Client: The target is the regulatory protein BlaI from Roseburia: MKNIELSACEEMIMTIIWNNEAELDLAAVMTQTNERYHTAWKPQTVSTFLARAKKKGFLASYQKGRYSYYQPLVSKEEYRKMKLLALLTQFYDNDREAMKKDIMA

The starting antibody Fv is: VH: QVQLQQSGPELVKPGASVKISCKASGYPFLLFAISWVKQRPGEGPEWIGRISPLDDKISSTGKFKDKATLTADKSSNTAYIHLSSLTSEDSAVYFCARVSHKGIFFYWGQGTTLTVSS VL: DIQMTQSPASLSASVGEAVTITCRLSENVGDSLAWYQQKQGKSPQLLVYRADALLEGVPSRFSGSGSGTQFSLKINSLQPEDFGTYYCQHSNSSPSTFGGGTKLEIK

This is the structural model for those sequences.
């Protein structure tokens, strides 16, 4: 069974999109990603990561007039839960109390 | 590529049961709910219900409560709809669809035709 | 449950004309309204979501508008490949429901 995951760079892009209430176009995603993560990504690089996230089904693009914008297809909360369940399964053998103990320590 | 591949057509007798599968690929199955939709010839789509593989939560209409049972098998990335006590009213095309967190049907299976005939 | 009324139920138009399909709802759904196109024998395909967000790859002759309880899908300069059935769908609350459809036929 293939494990389709976001790459680290794709997660950075998605985090910017998840944390923003306003509609973001490519330029806004690039600017905010570079600011938050102290990168110097160019539009082509950002476009590539956005396209990969779309192909993996995490993101849709849409148009309003002549501009394209991006919308996540899964909430940040759902994504966090999936990541936690993956850690729980792989590293805690499904022992929720052990995981809870590590978080609270 | 996100894909939803449904099982093939079914021809069954009244009173029987059937299980239709929807195999998902190209995305993390756990993250996205699957909805099932019924469409009789000449009619609009009718939402049956949805299942979230993340926590196995099910939401369905009362009309289908005793007719349809939704399940998901995380090990095979497959969602199922089990239809029981079949009548001619159950003859339709059944679609699975992947639902965004906002309830929008971005990806659809190809449909499974169910014919209930004596 | 939210009642949805799609109009017209069927529509004939010539290639090159503009057509408008409407969807009325019994309750305010904000912008939680989507439009789908279905060709005979195929699954529905998403065109517009969140009232006016045109999915990338859908021809720009399609546009959605409206909010609250009344929404429209407009097709400018109708093409032969646009015939089929169009459905609106709300997603604001459970259960999610579809309109009854608009069958678009080319004159």
């Amino acid at each position: 069974m293939k494990n389709i995951e976001l790459s680290a760079c794709e997660e950075m892009i998605m985090t910017i999109i998840w944390n923003n209430e306003a509609e973001l176009d490519l330029a806004a995603v690039m600017t905010q990603t570079n600011e938050r993560y102290h990168t110097a990504w160019k539009p082509q690089t950002v476009s590539t990561f956005l396209a990969r996230a779309k192909k993996k089904g995490f993101l849709a693009s849409y148009q309003k007039g002549r501009y394209s914008y991006y919308q996540p297809l899964v909430s940040k909360e759902e994504y966090r839960k999936m990541k936690l369940l993956a850690l729980l399964t792989q590293f805690y053998d499904n022992d929720r109390e052990a995981m809870k103990k590590d978080i609270m320590a | 590529q996100v894909q939803l591949q449904q099982s093939g057509p079914e021809l069954v007798k009244p009173g029987a049961s059937v299980k239709i599968s929807c195999k998902a690929s190209g995305y993390p199955f756990l993250l996205f709910a699957i909805s099932w939709v019924k469409q009789r010839p000449g009619e609009g789509p009718e939402w049956i219900g949805r299942i979230s593989p993340l926590d196995d939560k099910i939401s369905s209409t009362g009309k289908f409560k005793d007719k349809a049972t939704l399940t998901a098998d995380k090990s095979s990335n497959t969602a199922y709809i089990h239809l029981s006590s079949l009548t001619s009213e159950d003859s339709a095309v059944y679609f699975c669809a992947r639902v965004s967190h906002k309830g929008i049907f971005f990806y659809w299976g190809q449909g499974t035709t169910l014919t209930v005939s004596s | 449950d939210i009642q949805m009324t799609q109009s017209p139920a069927s529509l004939s138009a010539s290639v090159g004309e503009a057509v408008t399909i409407t969807c009325r709802l019994s309750e305010n759904v904000g912008d939680s309204l989507a439009w789908y196109q279905q060709k005979q024998g195929k699954s529905p395909q998403l065109l517009v979501y969140r009232a006016d967000a045109l999915l990338e790859g859908v021809p720009s002759r399609f546009s959605g508008s409206g909010s609250g309880t009344q929404f429209s899908l407009k097709i400018n300069s109708l093409q032969p490949e646009d015939f089929g059935t169009y459905y609106c769908q709300h997603s604001n609350s459970s259960p999610s429901t579809f309109g009854g459809g608009t069958k678009l036929e080319i004159k």

Consultant: Every structure and outcome here is a computational prediction, with no experiment to confirm it.

Client: I number each chain sequentially, marking the binder's heavy and light chains H: and L: and leaving target residues bare. In the first round, how would the binder fare with H:Y27I and H:F106W?

Consultant: Likely worse than the start, which remains the working design. Position H:27 still grazes I4 and K56, and the tryptophan meets A60 and L73 as phenylalanine does. But H:R98 loses its hydrogen bond to the G57 backbone, perhaps because the larger ring shifts the fit.

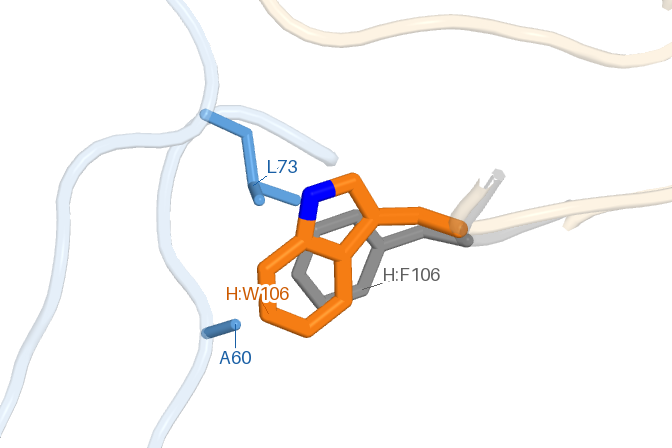
H:F106W beside A60 and L73, with the old side chain gray, the new one orange and target residues blue. Only one of the repeated predictions is pictured each time, with dashes for its possible hydrogen bonds; only those that persist from model to model count as bonds in the text.

Client: Do H:G26D and H:F106S make the association less stable?

Consultant: Yes, it is predicted to be far less stable, with no reliable bound structure. Serine removes the ring lying against A60 and L73, while aspartate replaces a flexible glycine near I4. Either could be responsible.

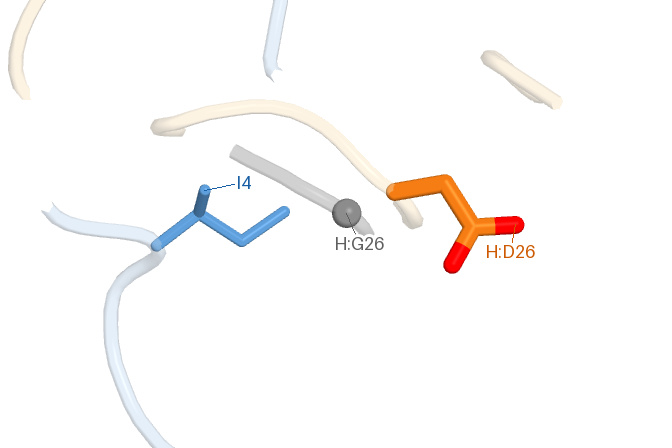
H:G26D near I4.

Client: Is it true, as my colleague thinks, that H:H101Y with H:F106H binds more poorly?

Consultant: Yes, predicted binding is far poorer, and the new contacts are uncertain. Both original residues touch L73, and H:H101 also hydrogen-bonds to its backbone. A more polar ring at H:106 may suit this hydrophobic spot badly.

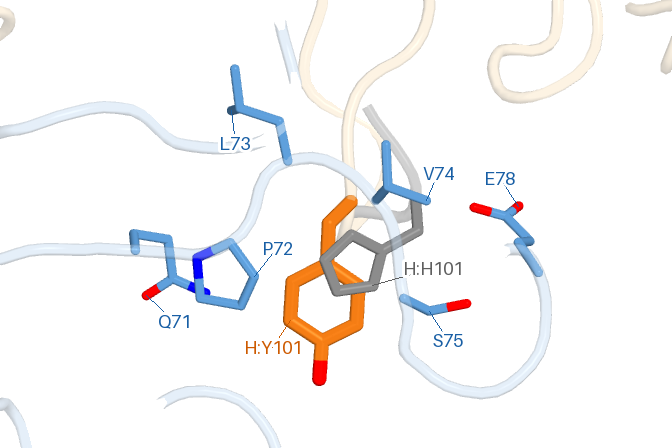
H:H101Y beside target residues Q71 to S75.

Client: How would H:P28Y with L:E56Q fare?

Consultant: Likely on par, so the working design stays. The tyrosine keeps I4 and trades F58 for E5 and M82. Glutamine gives up the salt bridge to K54 but retains the hydrogen bonds to S61, suggesting the bridge is dispensable or its loss is offset.

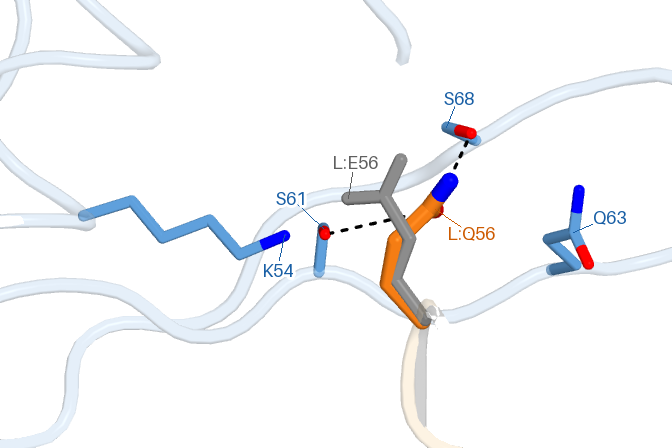
L:E56Q near K54 and S61.

Client: Do H:Y27F, H:K102R, L:L54P and L:L55M destabilize the complex?

Consultant: Yes, greatly in the prediction, which finds no dependable arrangement. Three of the original residues only brush the target, but L:L54 forms a backbone hydrogen bond with Q63. Proline lacks an amide hydrogen and constrains the backbone, making it a plausible but unproven cause.

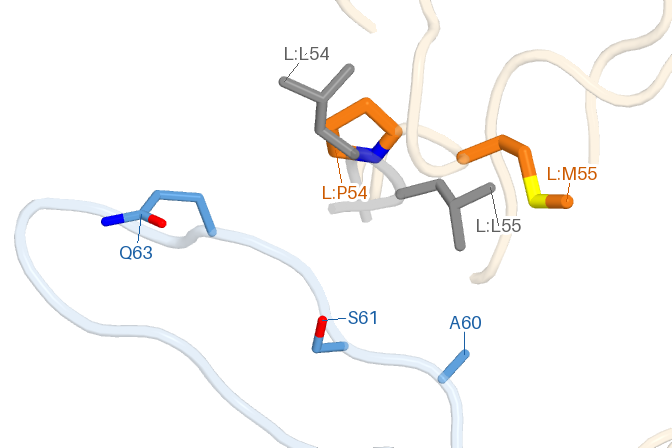
L:L54P and L:L55M near A60, S61 and Q63.

Client: My colleague expects weaker binding from H:G26R with H:L54F. Do you agree?

Consultant: No, predicted binding is comparable, and neither mutation is kept. The arginine only skims I4 and K56. Phenylalanine holds K81 and L85 but drops leucine's contacts with E78 and M82, so extra bulk brings no evident benefit along this helix.

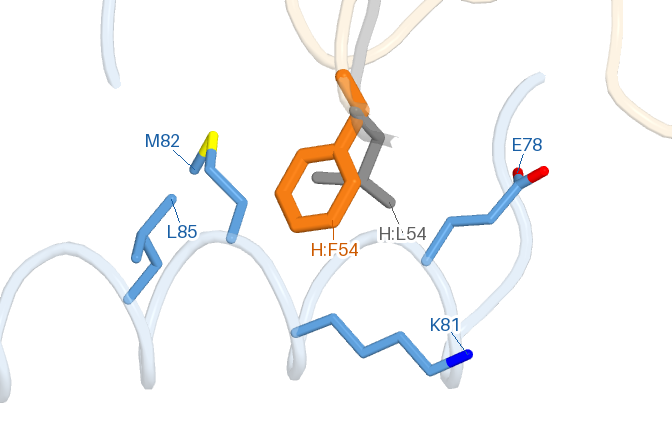
H:L54F beside E78, K81, M82 and L85.

Client: What if the binder carries H:L54M and L:L54I?

Consultant: It likely does better, and both join the working design. Methionine keeps K81, M82 and L85, though not E78, isoleucine preserves the backbone bond to Q63, and H:P28 gains M82. A flexible hydrophobic chain may fit the helix well, but this round cannot separate the two mutations.

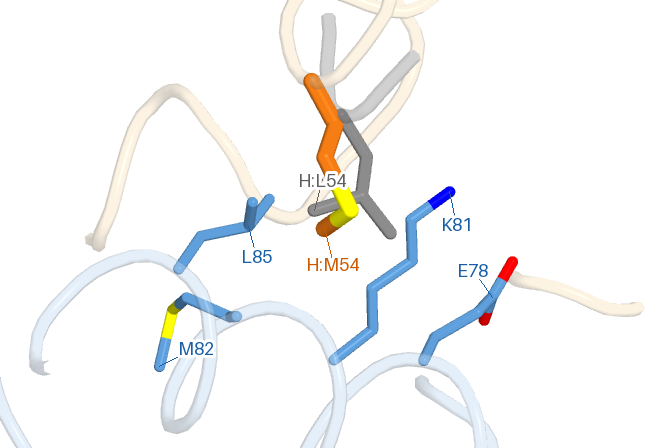
H:L54M beside E78, K81, M82 and L85.

Client: Do H:F32D and L:A53V loosen the association?

Consultant: Yes, predicted stability falls sharply, leaving no trustworthy structure. Aspartate puts a charge where phenylalanine covers hydrophobic L73 and V74, and burying it is probably costly. Branched valine might also crowd Y62, which the alanine touches.

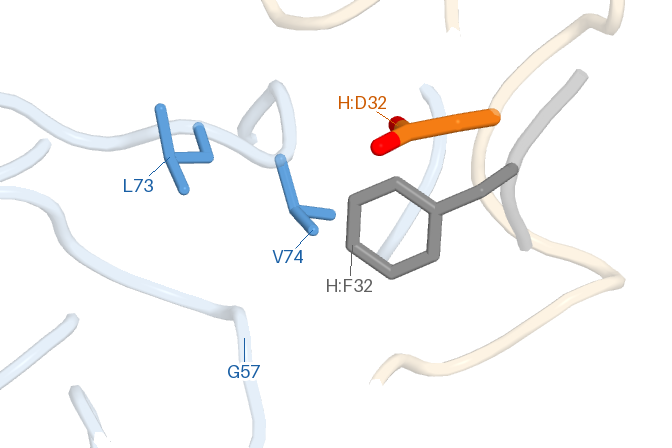
H:F32D near G57, L73 and V74.

Client: Does H:S100V with L:R50H bind more poorly, as my colleague suspects?

Consultant: Yes, far more poorly by prediction, with no clear placement on the target. Histidine probably cannot reproduce arginine's salt bridge to E23 and hydrogen bonds to Y62 and Q71. Valine may also be too bulky where serine meets L73.

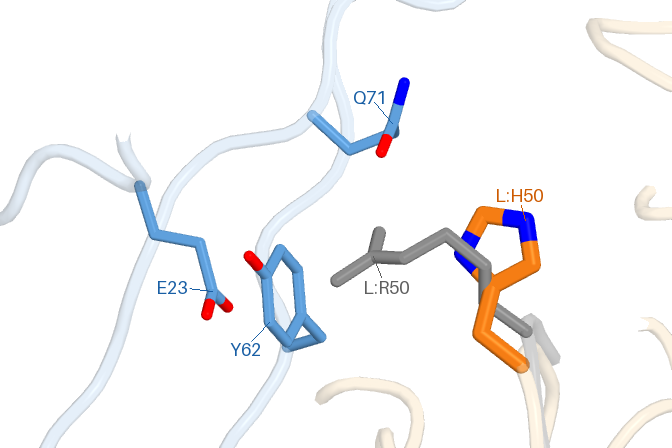
L:R50H near E23, Y62 and Q71.

Client: How would H:H101R with H:Y107E compare with the working design?

Consultant: Likely far worse. Histidine lies along P72 to S75 and hydrogen-bonds to the target backbone, whereas arginine retains only S75. Glutamate loses tyrosine's light contacts, and H:S100 leaves L73, so the hold on this loop appears to unravel.

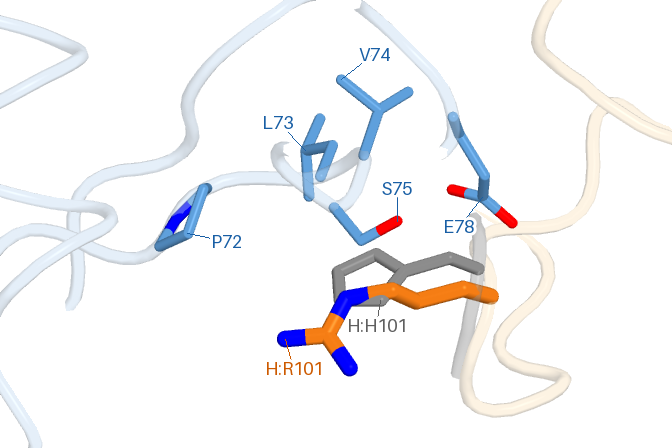
H:H101R beside target residues P72 to S75.

Client: Is the complex less stable with H:Y27E and L:A53Y?

Consultant: Yes, much less stable as modelled. Glutamate still only grazes the target, while the new tyrosine reaches beyond Y62 to K64 and Y69. However, H:R98 and H:H101 lose hydrogen bonds to the G57 and L73 backbones, respectively, which may outweigh the added packing.

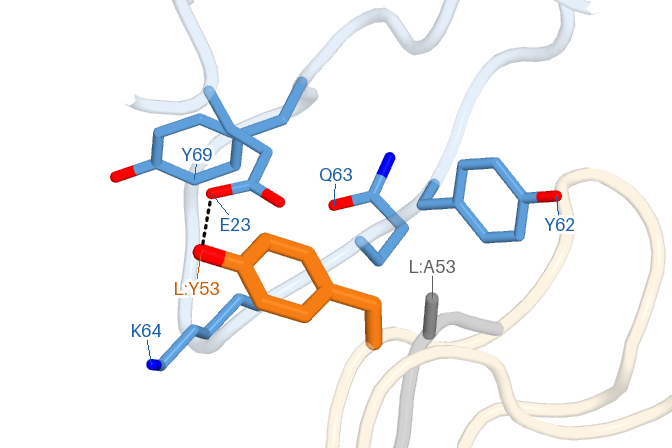
L:A53Y near Y62, K64 and Y69.

Client: My colleague thinks H:H101Y with L:I54L weakens binding. What is your view?

Consultant: Predicted binding is comparable, so the working design is unchanged. Tyrosine loses histidine's side-chain hydrogen bonds but rests against Q71 and L73, and the backbone pairings with L73 and Q63 survive. This points toward H:F106H as the trouble in round three, although the backgrounds differ.

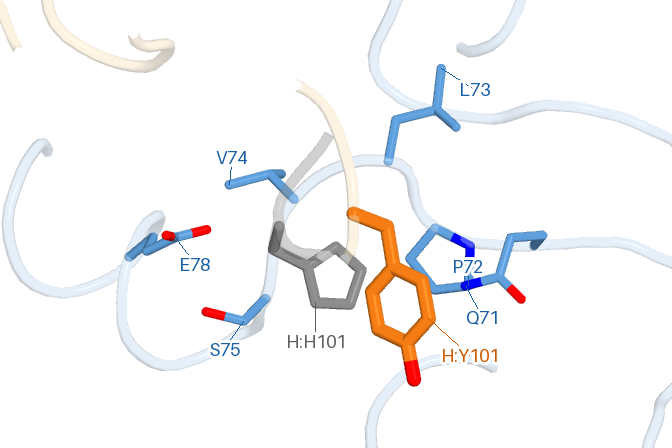
H:H101Y beside target residues Q71 to S75.

Client: Were the binder to carry H:L30I and L:D52W, how would it fare?

Consultant: Likely better, and both are carried forward. Isoleucine reaches M82, whereas the leucine by now has no steady contact. Tryptophan exchanges a salt bridge with K64 for packing against Y62, and L:I54 loses its bond to Q63. Added hydrophobic contact may more than repay those polar losses.

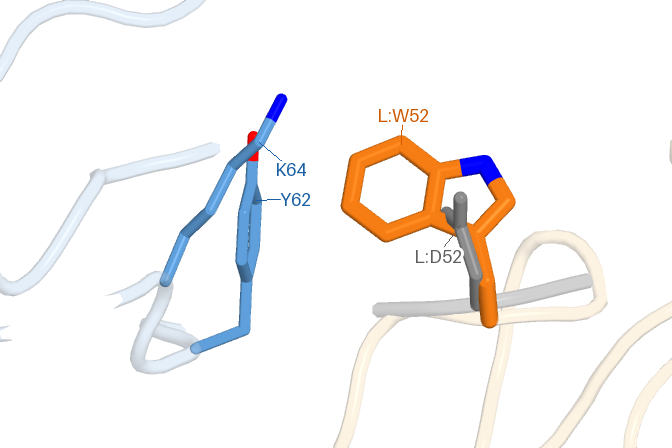
L:D52W near Y62 and K64.

Client: Do H:F32N and H:S100D make the association less stable?

Consultant: Yes, it is expected to weaken. Asparagine replaces packing against L73 and V74 with a hydrogen bond to the L73 backbone, while H:H101 loses its own bonds there. Aspartate touches L73 as serine does, but its charge may be unwelcome.

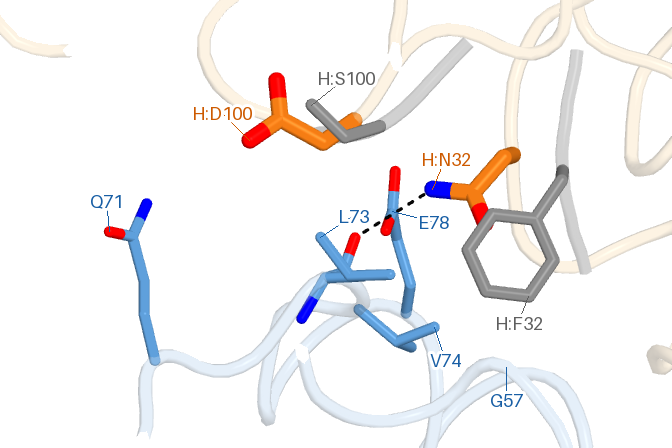
H:F32N and H:S100D near L73 and V74.

Client: Is my colleague right that H:P28V, H:F32N, H:I104T and L:P95T together bind more poorly?

Consultant: No, predicted binding is stronger, and all four are kept. Valine contacts I4 and E5 in place of proline's F58 and M82. Asparagine again bonds to L73, but now H:H101 keeps its backbone pairing despite losing its side-chain bonds. Positions H:104 and L:95 make no lasting contact before or after. The contacts do not reveal which mutation drives the gain.

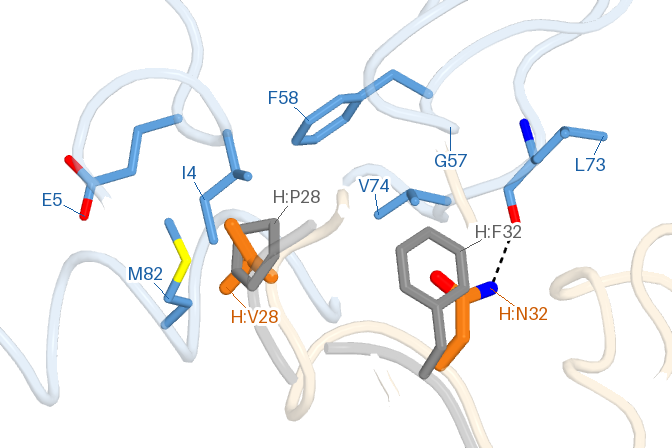
H:P28V and H:F32N near I4, E5, L73 and V74.

Client: Which design is best overall?

Consultant: This last one, predicted to bind far better than the start: VH: QVQLQQSGPELVKPGASVKISCKASGYVFILNAISWVKQRPGEGPEWIGRISPMDDKISSTGKFKDKATLTADKSSNTAYIHLSSLTSEDSAVYFCARVSHKGTFFYWGQGTTLTVSS VL: DIQMTQSPASLSASVGEAVTITCRLSENVGDSLAWYQQKQGKSPQLLVYRAWAILEGVPSRFSGSGSGTQFSLKINSLQPEDFGTYYCQHSNSSTSTFGGGTKLEIK

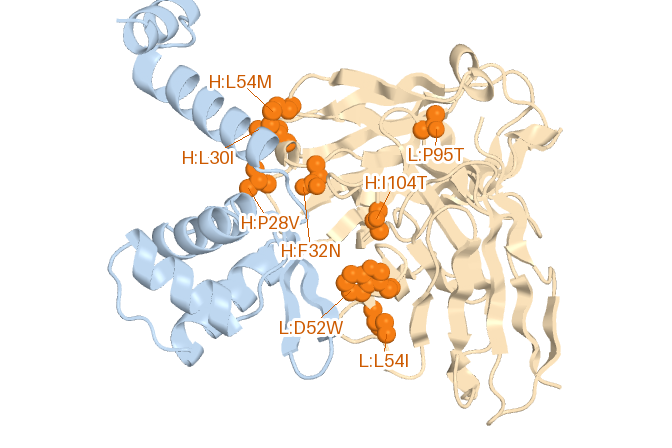
The final complex, with the target pale blue, the binder pale orange and side chains that differ from the start as orange spheres.

Client: What does this target want from a binder?

Consultant: The predictions favor a close fit around L73: phenylalanine at H:106, small serine at H:100, a ring at H:101 that preserves backbone pairing, and uncharged asparagine or phenylalanine at H:32, with H:R98 bonding to G57 nearby. They favor hydrophobic side chains at H:30, H:31 and H:54 against the helix around M82, and at H:28 against I4.

On the light chain, they favor L:Y49, L:W52 and small L:A53 around Y62, arginine at L:50 facing E23, and hydrogen bonds from L:56 to S61. They argue against new charges near L73, replacing H:F106, proline at L:54 and bulk at L:53, though each warning rests on mutations made in combination.